Biochemist: What kind of surface does the binder cover on this target, a bacterial histidine phosphatase family protein?

Structural biologist: It is mostly loops, rich in arginine, lysine and histidine, with tryptophan, tyrosine and proline rings to pack against. The structures and effects here are all computed, with nothing measured in a lab.

Biochemist: The target sequence is: MKTLYLVRHAKSSWNFPELPDDKRPLNKRGKRSAPVMGERLLKRQVLPDLLLSSPAKRALDTSIIIADVIGYPEKRIQTDSGIYHAASHLLLNIVRKTNDSINSLMMFGHNPGFTDFANRLANTDIWNIPTCGVFACVFHTEHWSNVDFGKGEVLFYDYPKRKSDTP

The starting design, an 80-residue minibinder, is: SLARLRALPLDQLDDLAERSFEAVIADNGDDPDTEDPDTQIARRVRELMEANRGSTDPAERRRILLEAFPLFIEYFERNH

Structure prediction before any mutation:
Amino acid sequence: MKTLYLVRHAKSSWNFPELPDDKRPLNKRGKRSAPVMGERLLKRQVLPDLLLSSPAKRALDTSIIIADVIGYPEKRIQTDSGIYHAASHLLLNIVRKTNDSINSLMMFGHNPGFTDFANRLANTDIWNIPTCGVFACVFHTEHWSNVDFGKGEVLFYDYPKRKSDTP
Amino acid sequence: SLARLRALPLDQLDDLAERSFEAVIADNGDDPDTEDPDTQIARRVRELMEANRGSTDPAERRRILLEAFPLFIEYFERNH
Repeated sequence: MKTLYLVRHAKSSWNFPELPDDKRPLNKRGKRSAPVMGERLLKRQVLPDLLLSSPAKRALDTSIIIADVIGYPEKRIQTDSGIYHAASHLLLNIVRKTNDSINSLMMFGHNPGFTDFANRLANTDIWNIPTCGVFACVFHTEHWSNVDFGKGEVLFYDYPKRKSDTP
Repeated sequence: SLARLRALPLDQLDDLAERSFEAVIADNGDDPDTEDPDTQIARRVRELMEANRGSTDPAERRRILLEAFPLFIEYFERNH
């Protein structure tokens, strides 16, 4: 059984126009919401075997904040430049190449690709994954190379401003 | 494309706008940072959607919705 978590990076800042896009830092709201989402993941007992991030600062910093909360060592976070603004087919290729010793993968990346990928994996109709939103699905397979569109079963979908009246 | 939006029946345009608005509010609703351009867009589309919901004139509703969609597009393009 293979579990995939898709995390859209937390809110980034537009206050540094001189920085290239991949260097834009998290803003104050993003720095506040990422620990909140980390706590919700901790409460769900989510501790993935691998955290794999876009190298963009906003994605990597989101991964570092969440890793700290859930007890994942920062030194073990990996980056893959292929995730940066990737479309859904490229994201599928990255997931399918994951080592089969990994049973749970958490990826940090960007819209619109992450929303499109989530919808195609599990036949959902999410309009837009909000910043720091988490989409989780499971694949009933022993091999990542067997992951494909339409084969995901949704475990949960959560985001910072989601009302928490659903146990 | 705006051209395709202009061609949609009002009920389809309204449904698309309501879903887009829900997504903006889920991401940036009630943010106190009034200098943040995404917050400014969120507040403006809230005003337009309230005006749309308060109108019984299909032509007025169409005009309001077509004003809102460039803001929705800007919001989602900025927030990659």

How do they meet?

Structural biologist: On the binder's second helix, L16 and R19 rest on target W127, while D27 hydrogen-bonds to target T131 and R29. Binder D31 and D38 form salt bridges with target R29 and K11, respectively. The binder's C-terminal end reaches target R8, H9, K11, W14 and H85.

Biochemist: Is the first binder replacement, F to L at position 21, favourable or unfavourable for binding?

Structural biologist: Favourable, as predicted, and it becomes the current lead. Neither side chain at this helix 2 position keeps contact with the target, so the effect is presumably indirect. Binder P37 and D38 gain contacts with target W14, while binder H80 leaves target H85.

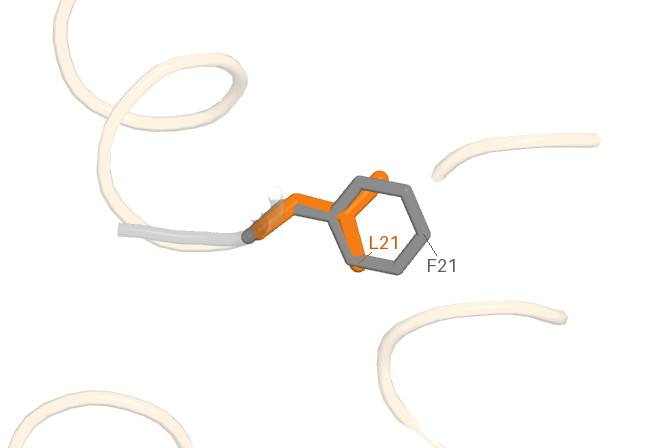
F to L at position 21, with the old side chain gray and the new one orange; target residues, blue in close-ups, are too distant to appear. The close-ups each come from a single predicted structure, whose polar contacts are dashed; some don't hold up in repeat predictions, and the text doesn't count them.

Biochemist: True or false: D to E at position 27, with H to R at position 80, weakens binding.

Structural biologist: True, it is predicted to weaken, so neither is kept. In helix 2, E27 retains the hydrogen bonds to target T131 and trades a backbone bond to target R29 for a salt bridge. At the binder's terminus, R80 loses the backbone bond to target H9 and only grazes the surface. Binder G29 and D31 also release target K161 and R29.

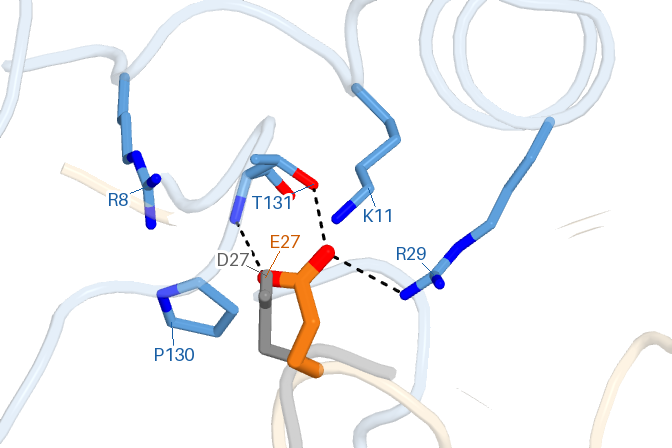
D to E at position 27, with target R8, K11, R29, P130 and T131.

Biochemist: How do you rate S to N at position 20, A to I at position 26 and H to R at position 80 for affinity?

Structural biologist: Positive, the prediction says, and all three enter the current lead. N20, like the serine, only brushes target W127. The larger I26 spans target P130 as well as Y159, plausibly improving nonpolar packing. R80 keeps the backbone bond to target H9, adds one to R58 and rests on P112. The same arginine appears in the preceding loss, so it cannot simply take the credit.

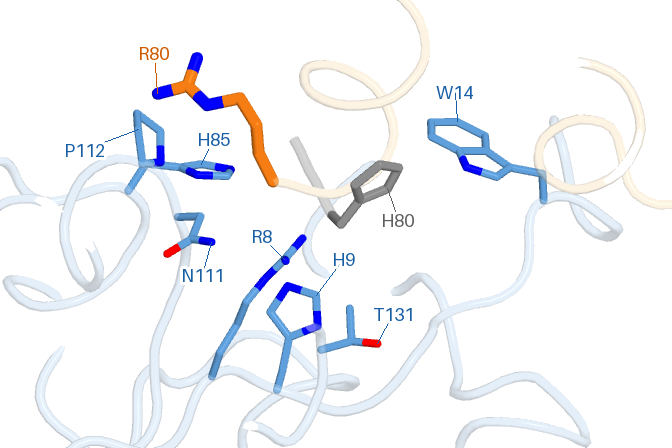
H to R at position 80, with target residues including H9, H85, N111 and P112.

Biochemist: What does G to A at position 54 do to binding?

Structural biologist: Predicted binding is about unchanged, and the current lead keeps glycine. Neither residue engages the target from this spot in helix 3, although binder D27 loses its packing on target T131.

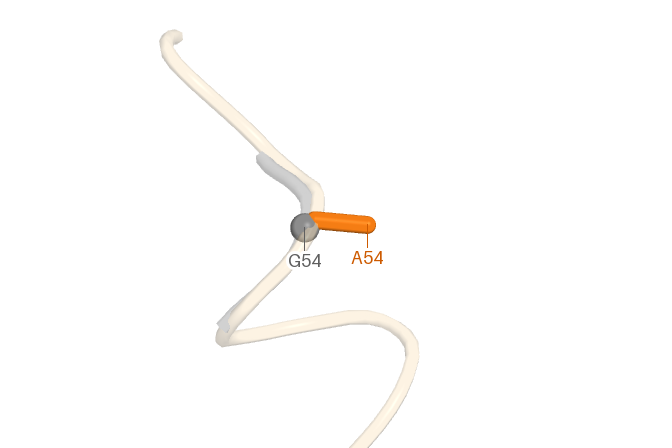
G to A at position 54, with no target residue near enough to draw.

Biochemist: Is D to W at position 31, with R to I at position 80, neutral?

Structural biologist: No, it is predicted to be very detrimental and is dropped. Loop residue D31 only skims target R29, whereas W31 lies against K28, R29 and R32. I80 keeps the backbone bonds but shifts from target P112 to H85. Removing an acid beside a basic patch may be costly, as may that shift; the trial cannot separate them.

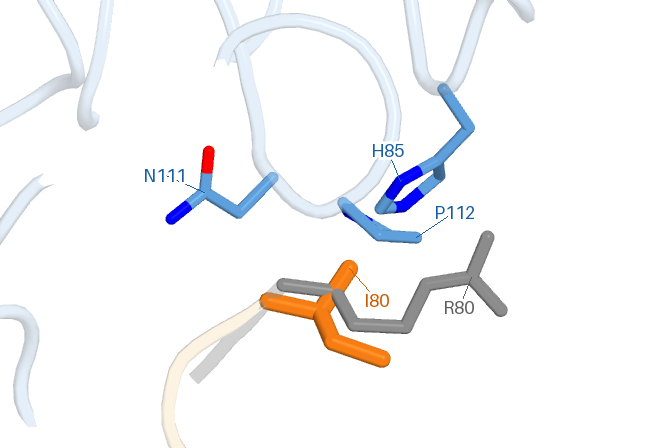
R to I at position 80, with target H85, N111 and P112.

Biochemist: Is A to S at position 23, with I to T at position 26, favourable or unfavourable?

Structural biologist: Unfavourable in the model, so the current lead stands. S23 still meets target N128, and T26 still meets target P130 and Y159, but binder D27 and N28 lose bonds to target R8 and K11, respectively. Hydroxyl groups may suit this face of helix 2 less than nonpolar side chains do.

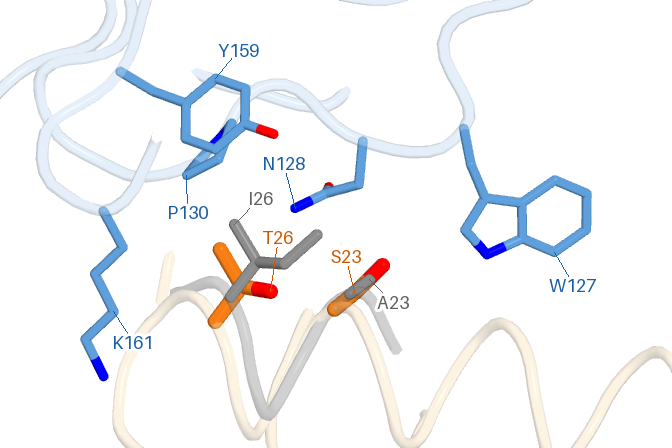
I to T at position 26 and A to S at position 23, with target N128, P130 and Y159.

Biochemist: True or false: R to H at position 19, with D to S at position 30, weakens binding.

Structural biologist: True, predicted binding is much weaker, and both are discarded. H19 lies on target W127 as the arginine does, while S30 loses the loop's faint touch on target K161. Binder N28 switches from target K11 to R29. These modest changes don't explain so large a drop.

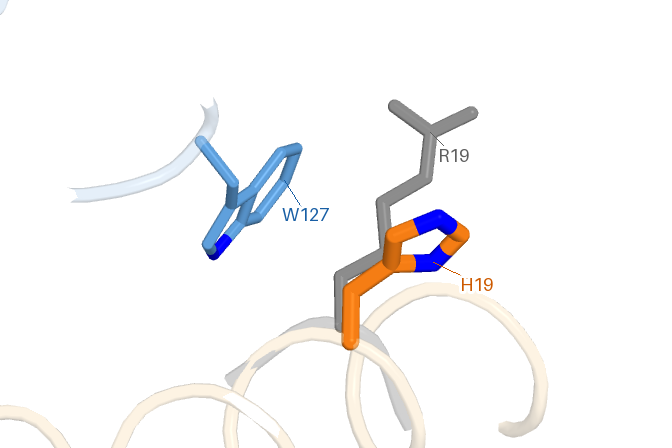
R to H at position 19, with target W127.

Biochemist: Rate Y to K at position 75, with F to Y at position 76: positive, negative or null?

Structural biologist: Strongly negative for predicted affinity, so neither stays. In the current lead's helix 4, Y75 hydrogen-bonds to target K11 and F76 grazes target N128. The variant cannot be placed reliably, so its contacts are unknown. Repulsion between the new lysine and target K11 is one possible cause.

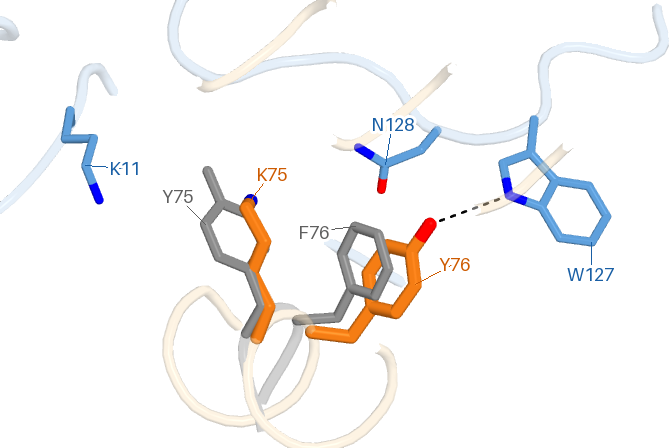
F to Y at position 76 and Y to K at position 75, with target K11, W127 and N128.

Biochemist: What consequence does A to Y at position 23 have?

Structural biologist: Modelled binding becomes weaker, and alanine stays. Tyrosine keeps the contact with target N128, reaches P130 and hydrogen-bonds to R8. However, binder N28 and R78 lose bonds to target K11 and R24, suggesting that the bulky ring alters how the whole binder sits.

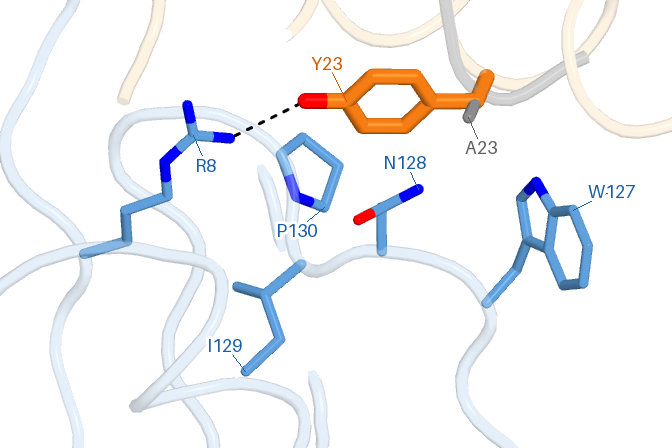
A to Y at position 23, with target R8, W127, N128, I129 and P130.

Biochemist: Is D to Y at position 30, with D to Q at position 38, a neutral change?

Structural biologist: No, it is computed to be highly detrimental and is not kept. Y30 has no lasting contact, where aspartate brushes target K161. In helix 3, Q38 packs against target W14 but offers K11 a hydrogen bond in place of a salt bridge. Giving up two negative charges probably suits this basic surface poorly.

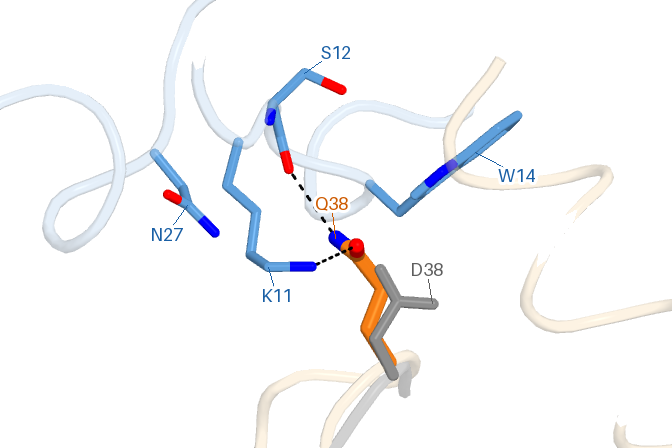
D to Q at position 38, with target K11, S12, W14 and N27.

Biochemist: Are N to H at position 20, A to E at position 23 and D to Y at position 27 together favourable or unfavourable?

Structural biologist: Very unfavourable by prediction, leaving the current lead in place. No dependable bound arrangement emerges. In the current lead, D27 pairs with target R8 and K11 and hydrogen-bonds to T131. A bulky, uncharged tyrosine is unlikely to reproduce that, though the other replacements, beside target W127 and N128, may contribute.

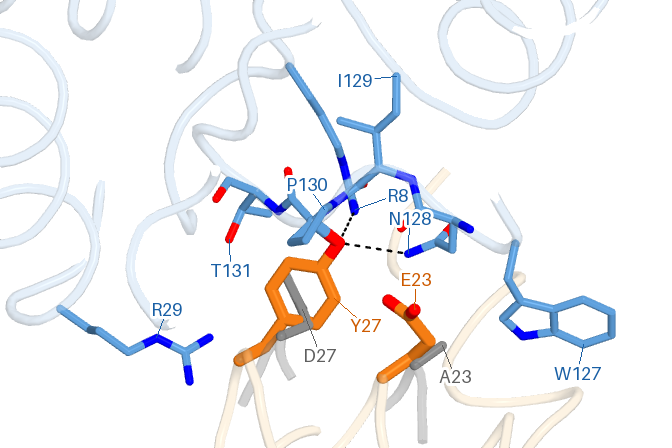
D to Y at position 27 and A to E at position 23, with target R8, R29, N128 and T131.

Biochemist: True or false: T to V at position 39, with F to A at position 69, weakens binding.

Structural biologist: False, it is predicted to strengthen, and both join the current lead. These positions, in helices 3 and 4, hold no target contact before or after, so they may act through the binder's own packing. Binder N20 gains a hydrogen bond and packing with target W127, and binder D31 pairs with target R29, although several bonds to target K11 disappear.

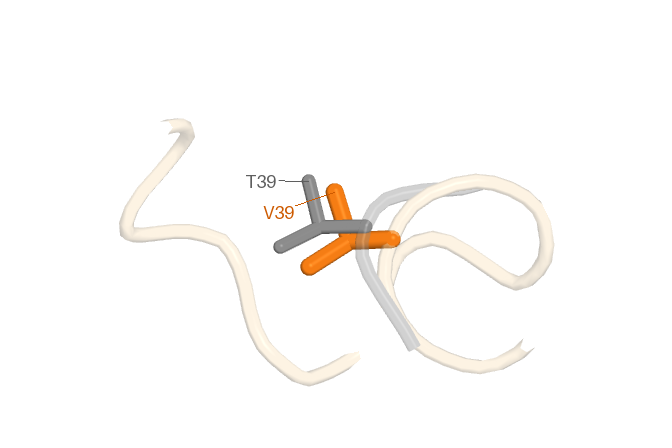
T to V at position 39, with no target residue within drawing range.

Biochemist: How do you rate F to L at position 76, R to F at position 78 and R to Q at position 80?

Structural biologist: Strongly negative for computed affinity, so none carries forward. L76 remains marginal at target N128. F78 extends from target W14 to S13 and R24, and Q80 adds backbone bonds to target H9 and H110. Binder D27 swaps target R8 for K11. The binder's end touches more of the target, so its contacts don't explain the loss.

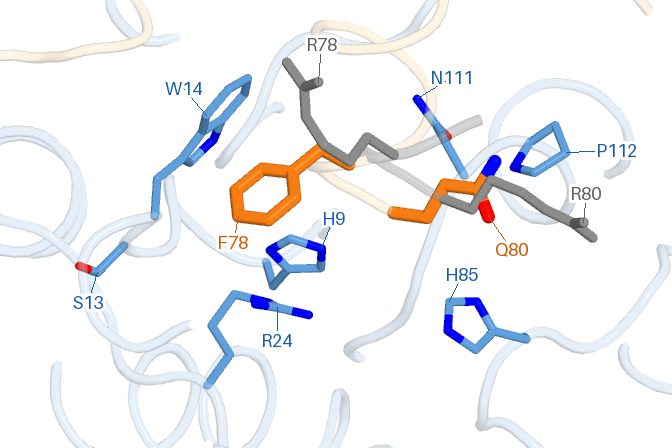
R to Q at position 80 and R to F at position 78, with target H9, W14, R24 and P112.

Biochemist: What follows from D to N at position 31, D to G at position 38 and R to E at position 80?

Structural biologist: Binding is expected to become much weaker, and the current lead is retained. N31 loses the salt bridge to target R29, and G38 gives up target K11 and W14 altogether; glycine may also loosen helix 3. E80 keeps target R58 and P112 and adds H9 and N111. The lost salt bridges are plausible causes, though neither is isolated.

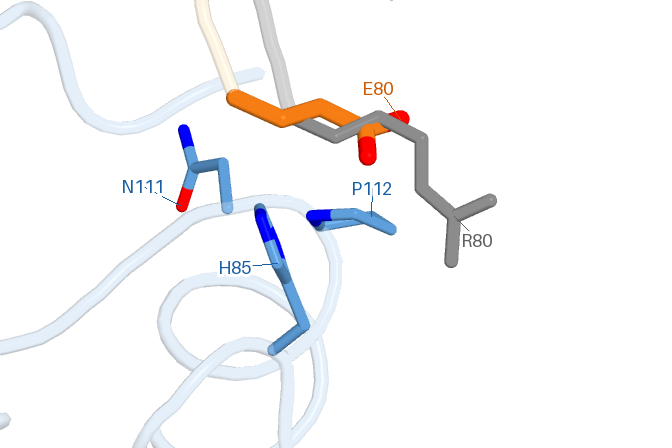
R to E at position 80, with target H85, N111 and P112.

Biochemist: Is I to A at position 26, with R to Q at position 80, neutral?

Structural biologist: No, it is very detrimental in the prediction, and both are set aside. A26 touches target Y159 but no longer reaches P130. Q80 preserves the arginine's contacts and adds a backbone bond to target H9, while binder D38 loses its bond to target W14. Reduced packing may matter, but so may the missing arginine.

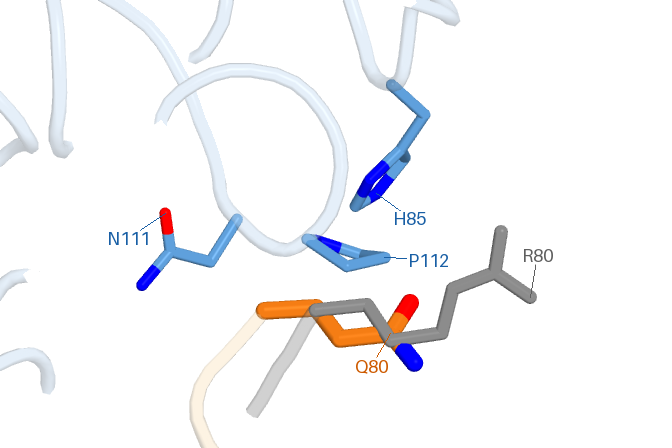
R to Q at position 80, with target H85, N111 and P112.

Biochemist: Is A to N at position 23, with D to E at position 30, favourable or unfavourable?

Structural biologist: Highly unfavourable, as modelled, so neither is adopted. N23 touches target W127 as well as N128, while binder N20 stops packing on that tryptophan, which could reflect crowding. E30, like the aspartate, hardly reaches target K161. The size of the loss isn't evident from these contacts.

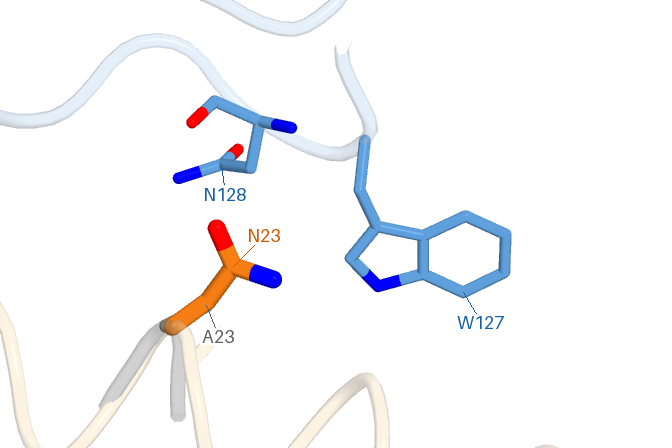
A to N at position 23, with target W127 and N128.

Biochemist: True or false: L to V at position 16, with I to M at position 25, weakens binding.

Structural biologist: False, predicted binding is stronger, and this becomes the current lead. V16 rests on target W127 as leucine does, and position 25, also in helix 2, stays off the interface. Target R29 exchanges binder D31 for a salt bridge with binder D30 and a bond to the backbone of binder I26, suggesting an indirect adjustment.

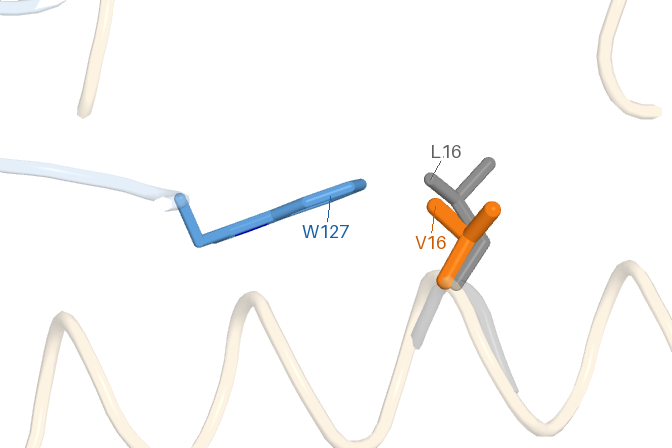
L to V at position 16, with target W127.

Biochemist: Which design is best overall?

Structural biologist: That last one, which has a confidently modelled interface and is predicted to bind far better than the start. Its sequence is: SLARLRALPLDQLDDVAERNLEAVMIDNGDDPDTEDPDVQIARRVRELMEANRGSTDPAERRRILLEAAPLFIEYFERNR

It carries V16, N20, L21, M25, I26, V39, A69 and R80.

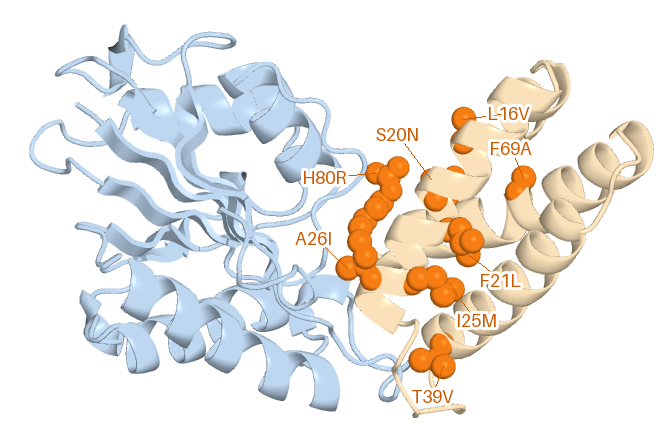
The final complex, with the target pale blue, the binder pale orange and side chains that differ from the start as orange spheres.

Biochemist: So what does this target want from a binder?

Structural biologist: The predictions favour aspartates facing its basic residues: binder D27 at target R8 and T131, binder D30 at target R29 and K161, and binder D38 at target K11 and W14. Along helix 2, they favour V16, R19 and N20 around target W127, a small alanine at position 23, and a nonpolar isoleucine at position 26 across target P130 and Y159. At the binder's end, they favour R78 on target W14, N79 bonding to target R8 and K11, and R80 on target P112. Replacements away from the interface can help too.

They disfavour enlarging A23, and combinations that remove or lengthen the interface aspartates, shrink I26, or replace R19, Y75 or R80. Most of those replacements come in groups, so individual blame is uncertain, and extra contacts alone are no guarantee of better predicted binding.